# Mutating a minibinder against a Bradyrhizobium DUF6429 family protein

Target: MATDNKKIDDAVLALLHLTLHDQSHASAGFAPEVLRRLHESGMIEDPEDADSIELTPDGLQRSKTLFSAMFTAPATDAPASGPAKYPAVSVDLADLGGEMWPILRRVSYAMSDADVDDAEIERYKDEVRESSDPVAVSRRWVNVQG

Starting binder: SDKKRMKLYLQILVKLYKQGASKKGLELAFEVFLANLGSENKEKLRKIFEEFMKKDPEDPEKFIEFRLNQ

Modelled complex:
Amino acid sequence: MATDNKKIDDAVLALLHLTLHDQSHASAGFAPEVLRRLHESGMIEDPEDADSIELTPDGLQRSKTLFSAMFTAPATDAPASGPAKYPAVSVDLADLGGEMWPILRRVSYAMSDADVDDAEIERYKDEVRESSDPVAVSRRWVNVQG
Amino acid sequence: SDKKRMKLYLQILVKLYKQGASKKGLELAFEVFLANLGSENKEKLRKIFEEFMKKDPEDPEKFIEFRLNQ
Repeated sequence: MATDNKKIDDAVLALLHLTLHDQSHASAGFAPEVLRRLHESGMIEDPEDADSIELTPDGLQRSKTLFSAMFTAPATDAPASGPAKYPAVSVDLADLGGEMWPILRRVSYAMSDADVDDAEIERYKDEVRESSDPVAVSRRWVNVQG
Repeated sequence: SDKKRMKLYLQILVKLYKQGASKKGLELAFEVFLANLGSENKEKLRKIFEEFMKKDPEDPEKFIEFRLNQ
């Protein structure tokens, strides 16, 4: 309950960062109780009757940090649009409809054809099997066309 | 209004999707939005966004307006 509130409050603050305009103003439309708590913690100006939400200097800094932590690609400075781990390995996955097993097979064959180490290929397979988004995992490993 | 709120949420989801947000990130955003919606609008939000991801329309704003006005 209280732990869920902190998670929700941090997520809303992060999403305010995404909606920023005019340097420090964000879209209104989140739950009033969340906005009130963000105001009480010094992250935003008084949200009551506001057409837009104004972030404080502390709010701006924290919202940016939280957005990066919660909503951007994991830990590398190379998100999904950056170079893959094996960028010379290219595959087209468009005809596979996001289906895990066909994607796993096609990518692992392409990695093997490029002489990628077997241990790395098995690590890729493990990541894909545990993922709910096989295409996104594949983009971190190889150059996915299409 | 509920329609204005739904429009905002869809715009955010589309922006996150185009920036490459993970599935866990998109579900976190859904959790935030669904807390502020009734059950009917929860289902509608998810359905419209899933349809957007399938169709990948050229004009996301036009797609959002069209689906919300049905």

All structures and changes in binding described here are predictions, not measurements.

## S to R at position 22, A to L at position 35

Provided both mutations are present, the binder's hold on the target is predicted to tighten. Neither original residue makes steady contact. Now R22, in a loop, reaches target A73, P74 and E130, while L35, in helix 2, meets target I8. Either longer side chain could supply the gain. This variant becomes the parent, the design on which further mutations are made.

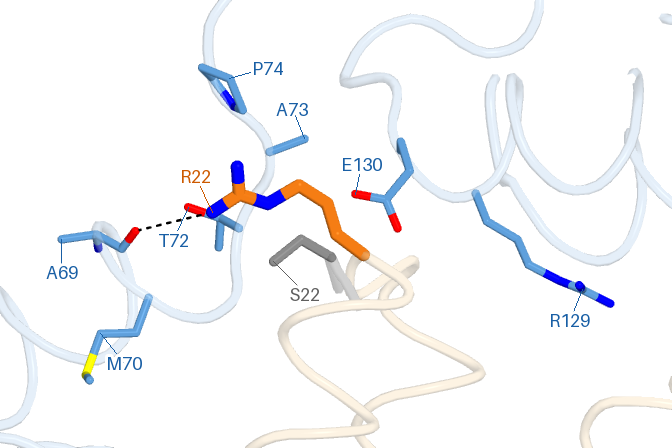
S to R at position 22 near target A73, P74 and E130, with the old side chain gray, the new one orange and the target blue. Dashes in these pictures mark polar contacts in a single prediction; the text goes by what most predictions agree on, which may be fewer bonds.

## L to I at position 8, Y to H at position 9

In the prediction, these helix 1 mutations greatly impair binding. L8 rests on target S27, whereas I8 only grazes A28. Y9 lies against target G29 and F30 and hydrogen-bonds to the G29 backbone, a bond the shorter histidine loses. Together they appear to release this target loop, and the parent stays.

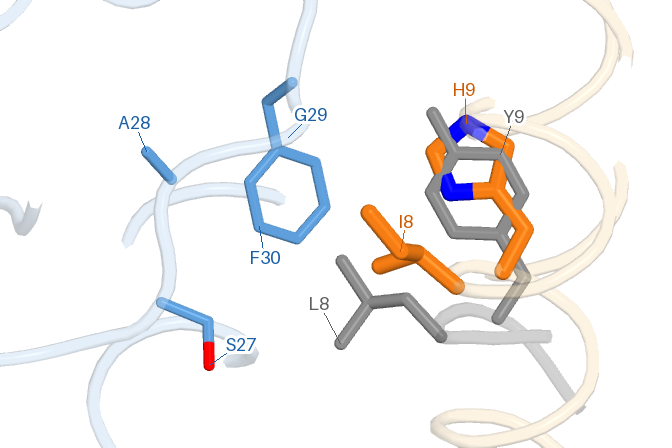
L to I at position 8 and Y to H at position 9 beside target S27 through F30.

## A to Q at position 29, L to A at position 35

This variant is predicted to be a far worse binder than the parent. In helix 2, Q29 touches target L15 as alanine does, but brings a larger, polar group to a hydrophobic surface. A35 gives up target I8, and binder Y9 loses its hydrogen bond. Either mutation could be responsible, and neither is kept.

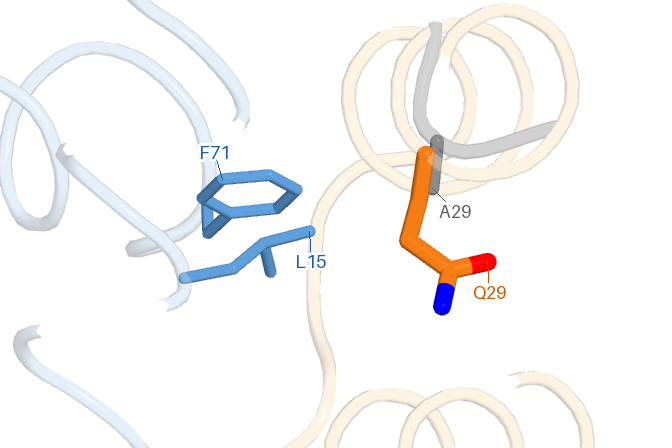
A to Q at position 29 near target L15 and F71.

## V to I at position 32, D to N at position 56

As modelled, this variant looks neither better nor worse than the parent. I32 keeps valine's contacts with target V12, L15 and F30 and adds I8 and A11, though binder F33 loses L15. Loop residue N56 turns glancing contacts into packing on target W101 and a hydrogen bond to R129. These additions bring no net gain, so the parent stays.

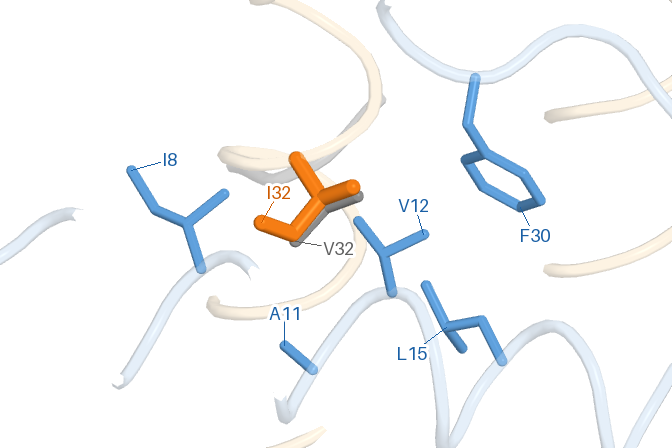
V to I at position 32 among target I8, A11, V12, L15 and F30.

## R to T at position 22, N to M at position 41

With these mutations, the binder's hold is expected to stay about the same. T22 retains target A73 and E130, trades P74 for T72 and forms a backbone hydrogen bond with F71. Position 41, in helix 3, makes no steady contact either way. Arginine seems replaceable, but the parent retains it.

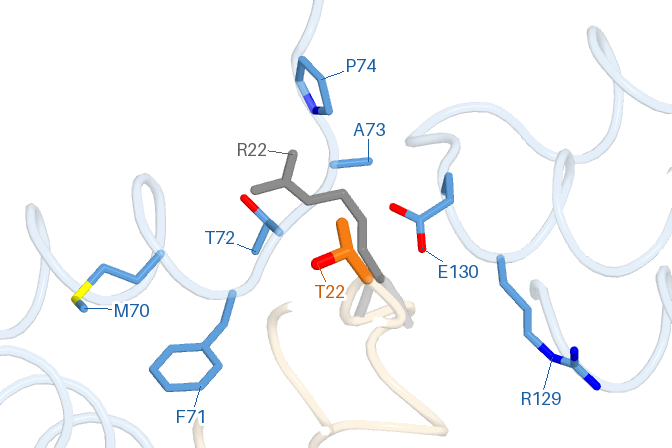
R to T at position 22 near target F71, T72, A73, P74 and E130.

## Q to R at position 19, K to Y at position 23

This pair probably improves predicted binding. In helix 1, Q19 only brushes target L18 and F67, while R19 settles against L18, plausibly through its long hydrocarbon stem. In helix 2, K23 skims target D126 and E130, and Y23 has no steady partner. Some packing elsewhere disappears, so the contacts explain the gain poorly. Both mutations enter the new parent.

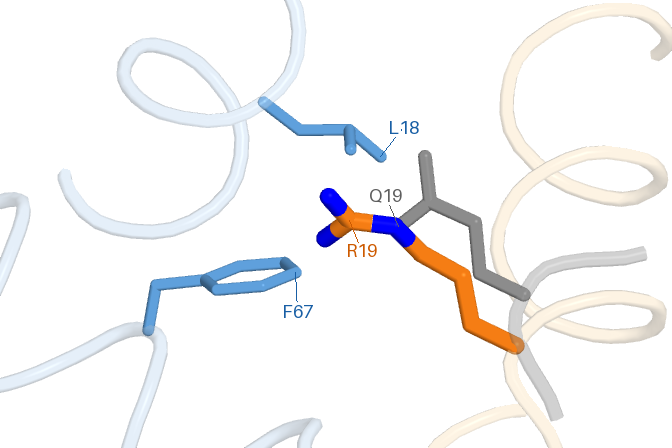
Q to R at position 19 beside target L18 and F67.

## Y to I at position 17, E to Q at position 31

Against the target, this variant is computed to be about as good a binder as the parent. I17, in helix 1, packs against target W101 as tyrosine does. Q31, in helix 2, keeps target I8 but loses the salt bridge to K7, suggesting that this charge pair is dispensable. The parent is unchanged.

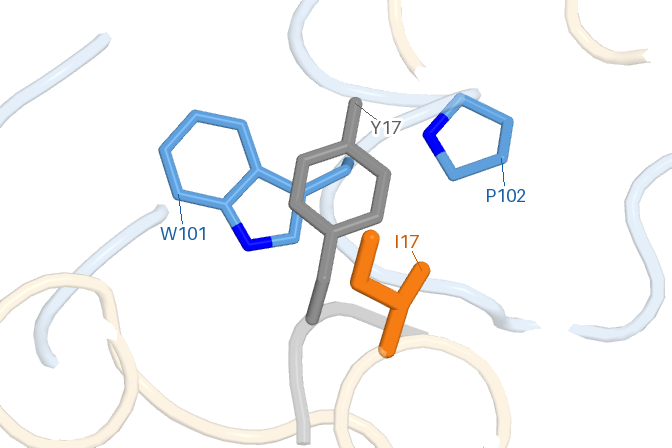
Y to I at position 17 beside target W101 and P102.

## L to Y at position 16, L to F at position 28

The modelled variant looks like a far worse binder than the parent. L16, in helix 1, normally fits against target L18, F67 and F71, and L28, in helix 2, against K7, A11, M70 and F71. Aromatic rings may be too bulky here, but the variant cannot be reliably placed on the target, so the cause is uncertain. Both leucines stay.

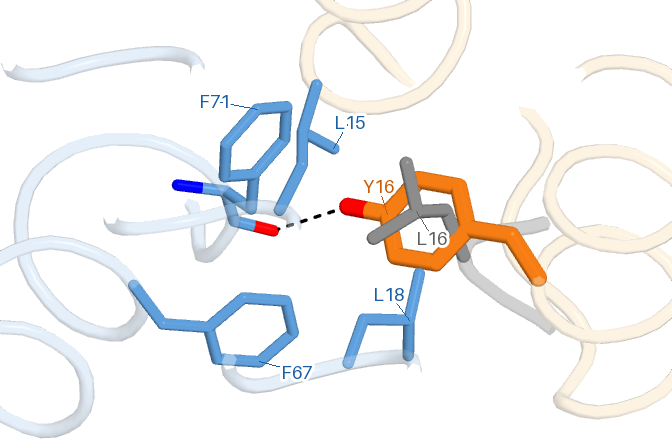
L to Y at position 16 with target L15, L18, F67 and F71.

## A to M at position 29, E to F at position 31

When both mutations are present, the predicted hold loosens. M29 presses on target L15 and F71, which alanine only grazes, while binder L28 loses F71. F31 loses both the K7 salt bridge and the packing on target I8. Crowding at 29 or lost contact at 31 could explain the decline, and the variant is dropped.

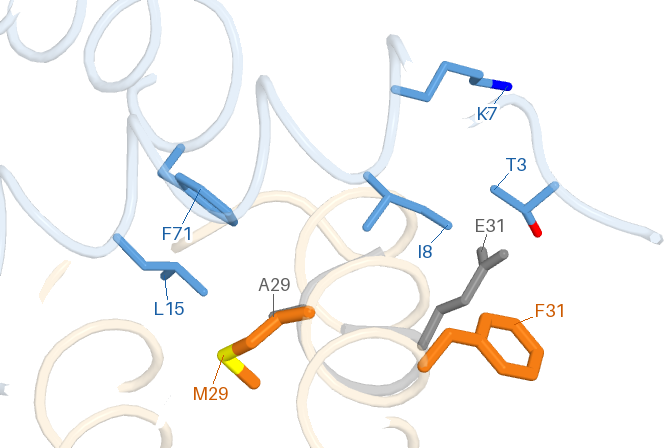
A to M at position 29 and E to F at position 31 near target K7, I8, L15 and F71.

## Y to L at position 17, L to I at position 28

These mutations are expected to impair binding. L17 still meets target W101, but I28 keeps only K7 and M70, losing A11 and F71. Isoleucine branches closer to the backbone than leucine, so its shape is the likelier, though unproven, cause. The parent stays.

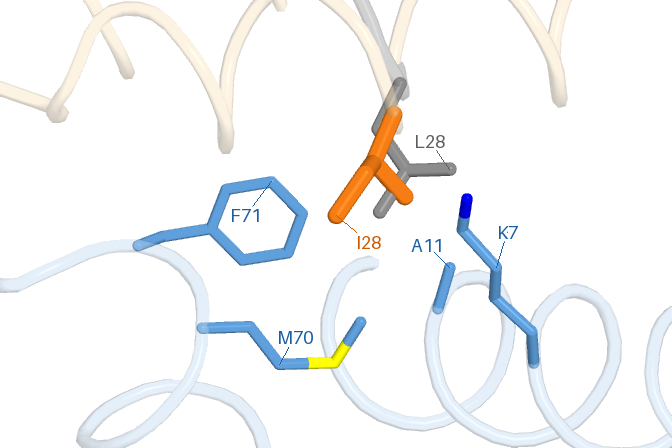
L to I at position 28 near target K7, A11, M70 and F71.

## R to Q at position 67

This variant is predicted to bind about as well as the parent. Position 67, in helix 4, makes no steady target contact with either side chain, so its charge seems to matter little. The mutation is not kept.

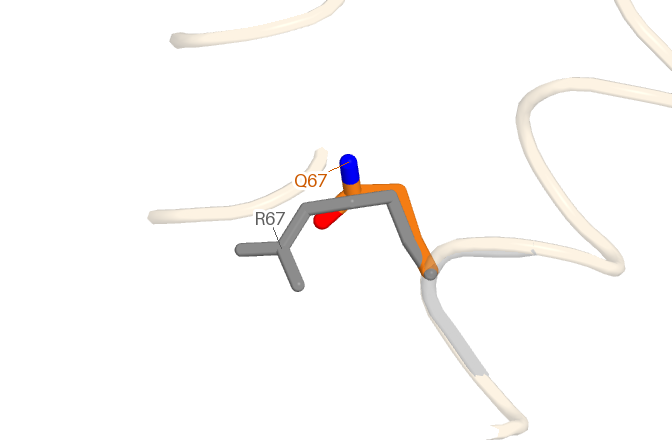
R to Q at position 67, with no target residue close enough to draw.

## G to Q at position 25

In the model, this variant looks like a better binder than the parent. G25, in helix 2, hardly reaches target M70 and F71. Q25 packs against both and hydrogen-bonds to the backbone of M70 and T72. Glutamine plausibly fills a gap while its amide satisfies exposed backbone groups. The gain belongs to this lone mutation, which joins the parent.

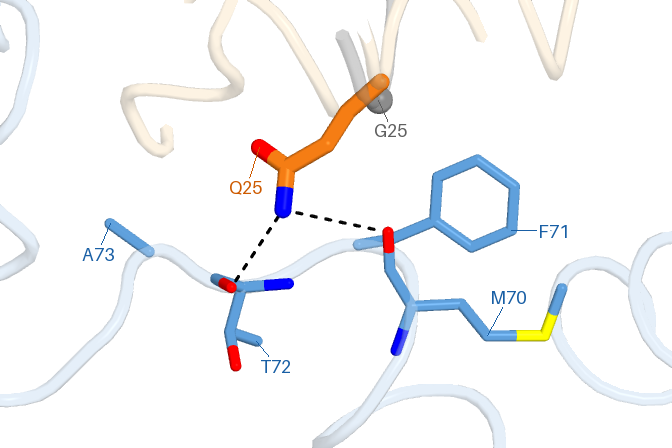
G to Q at position 25 beside target M70, F71, T72 and A73.

## A to G at position 21, V to S at position 32

With this pair in place, the hold is predicted to loosen greatly. Loop position 21 touches the target only lightly with either residue. V32 packs on target V12 and F30, whereas the small, polar S32 makes no steady contact. Salt bridges to target E99 and K7 also vanish. Lost hydrophobic packing is a likely cause, though glycine may also slacken the loop. Neither mutation is kept.

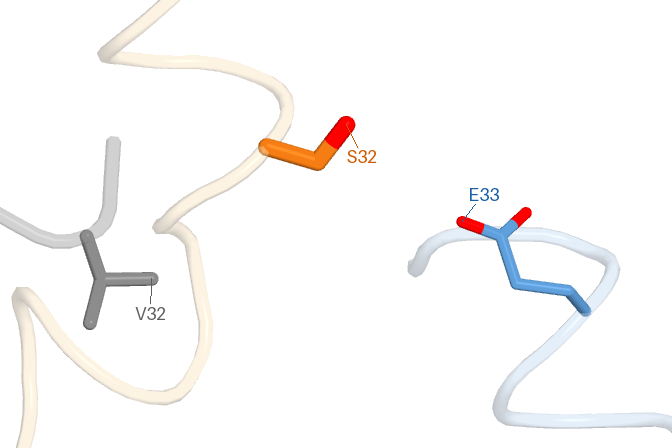
V to S at position 32 with target E33.

## K to A at position 62

This mutation probably makes little difference to predicted binding. Neither residue at this helix 4 position contacts the target steadily, and some extra packing elsewhere brings no clear benefit. The parent stays.

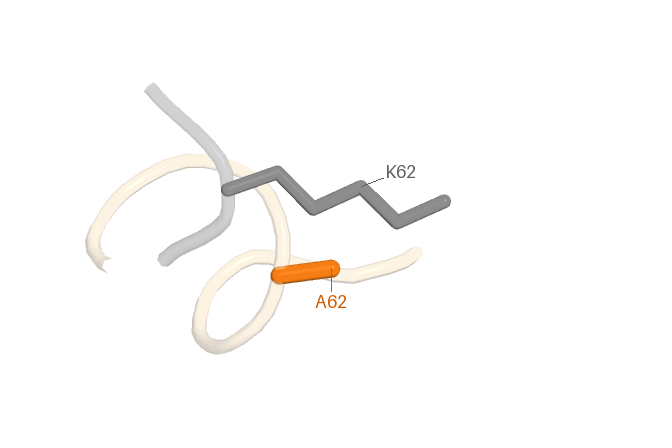
K to A at position 62, with no target residue near enough to show.

## L to M at position 8, Y to G at position 17

This variant is computed to be a worse binder than the parent. M8 keeps target S27 and adds G29 and F30. G17, however, loses tyrosine's packing and hydrogen bond with target W101, and binder K18 loses its salt bridge to E99. Removing that side chain, which may also weaken the helix, seems to outweigh the added contacts. The variant is set aside.

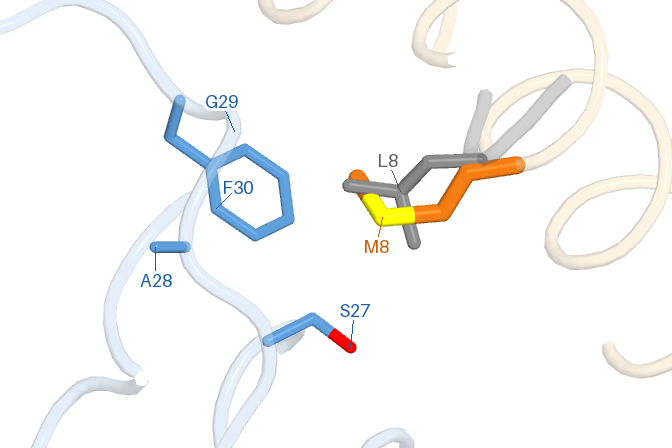
L to M at position 8 beside target S27 through F30.

## I to W at position 12, L to I at position 35

The predicted variant looks like a worse binder than the parent. In helix 1, W12 adds target L18 and S27 to isoleucine's partners, T19 and F30, while I35 still meets target I8. Yet binder L8, Y17 and K18 all lose contacts, suggesting that the bulky ring displaces the helix. The parent stays.

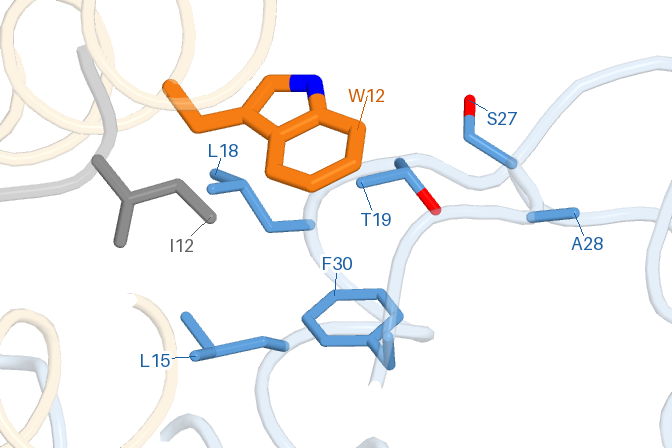
I to W at position 12 among target L18, T19, S27 and F30.

## R to F at position 19, A to L at position 29

Provided both mutations are present, the hold is expected to loosen. F19 meets target F67 as arginine does, and L29 fills in against L15 and F71, but contacts with target W101, E99 and P74 disappear. Every enlargement at 29 accompanies a predicted decline, hinting at limited room, although none is tested alone. Neither mutation is kept.

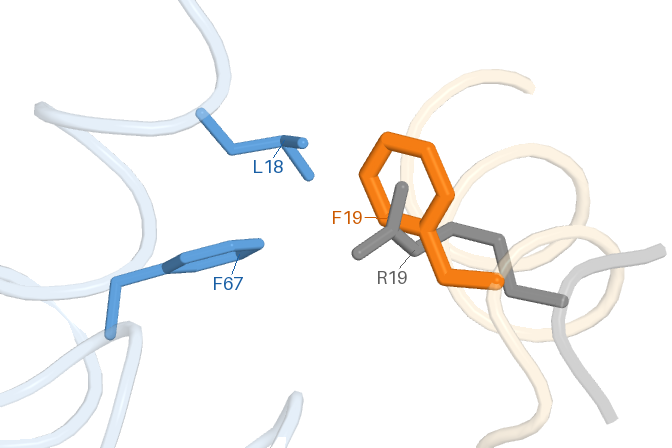
R to F at position 19 beside target L18 and F67.

## The final design

The best design carries R19, R22, Y23, Q25 and L35. It is predicted to bind far better than the starting binder, with a confidently modelled interface.

Final binder: SDKKRMKLYLQILVKLYKRGARYKQLELAFEVFLLNLGSENKEKLRKIFEEFMKKDPEDPEKFIEFRLNQ

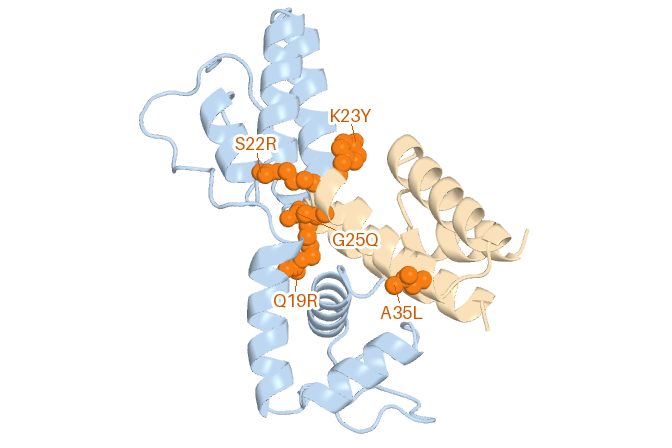
The final complex, with the target pale blue, the binder pale orange and side chains that differ from the start as orange spheres.

## What this target wants from a binder

The predictions favor medium-sized aliphatic side chains against the target's hydrophobic face: isoleucine at binder position 12 for T19 and F30, leucine at 16 and 28 around F71, valine or isoleucine at 32 for V12 and F30, and leucine at 35 for I8. Binder F33 adds aromatic packing on target L15 and F30.

Around this core, they favor backbone hydrogen bonds, from binder Y9 to target G29 and from binder Q25 to target M70 and T72, the latter position having the clearest evidence. Position 17 appears to need a substantial side chain against target W101, with tyrosine or isoleucine serving. Arginine suits 19, and arginine or threonine suits 22.

The changes to avoid, all inferred from paired mutations, are aromatic bulk at 12, 16 or 28, isoleucine at 28, enlarging A29, and shrinking Y9, Y17, V32 or L35. More contact at one position is no advantage in these predictions if the rest of the interface loses its fit.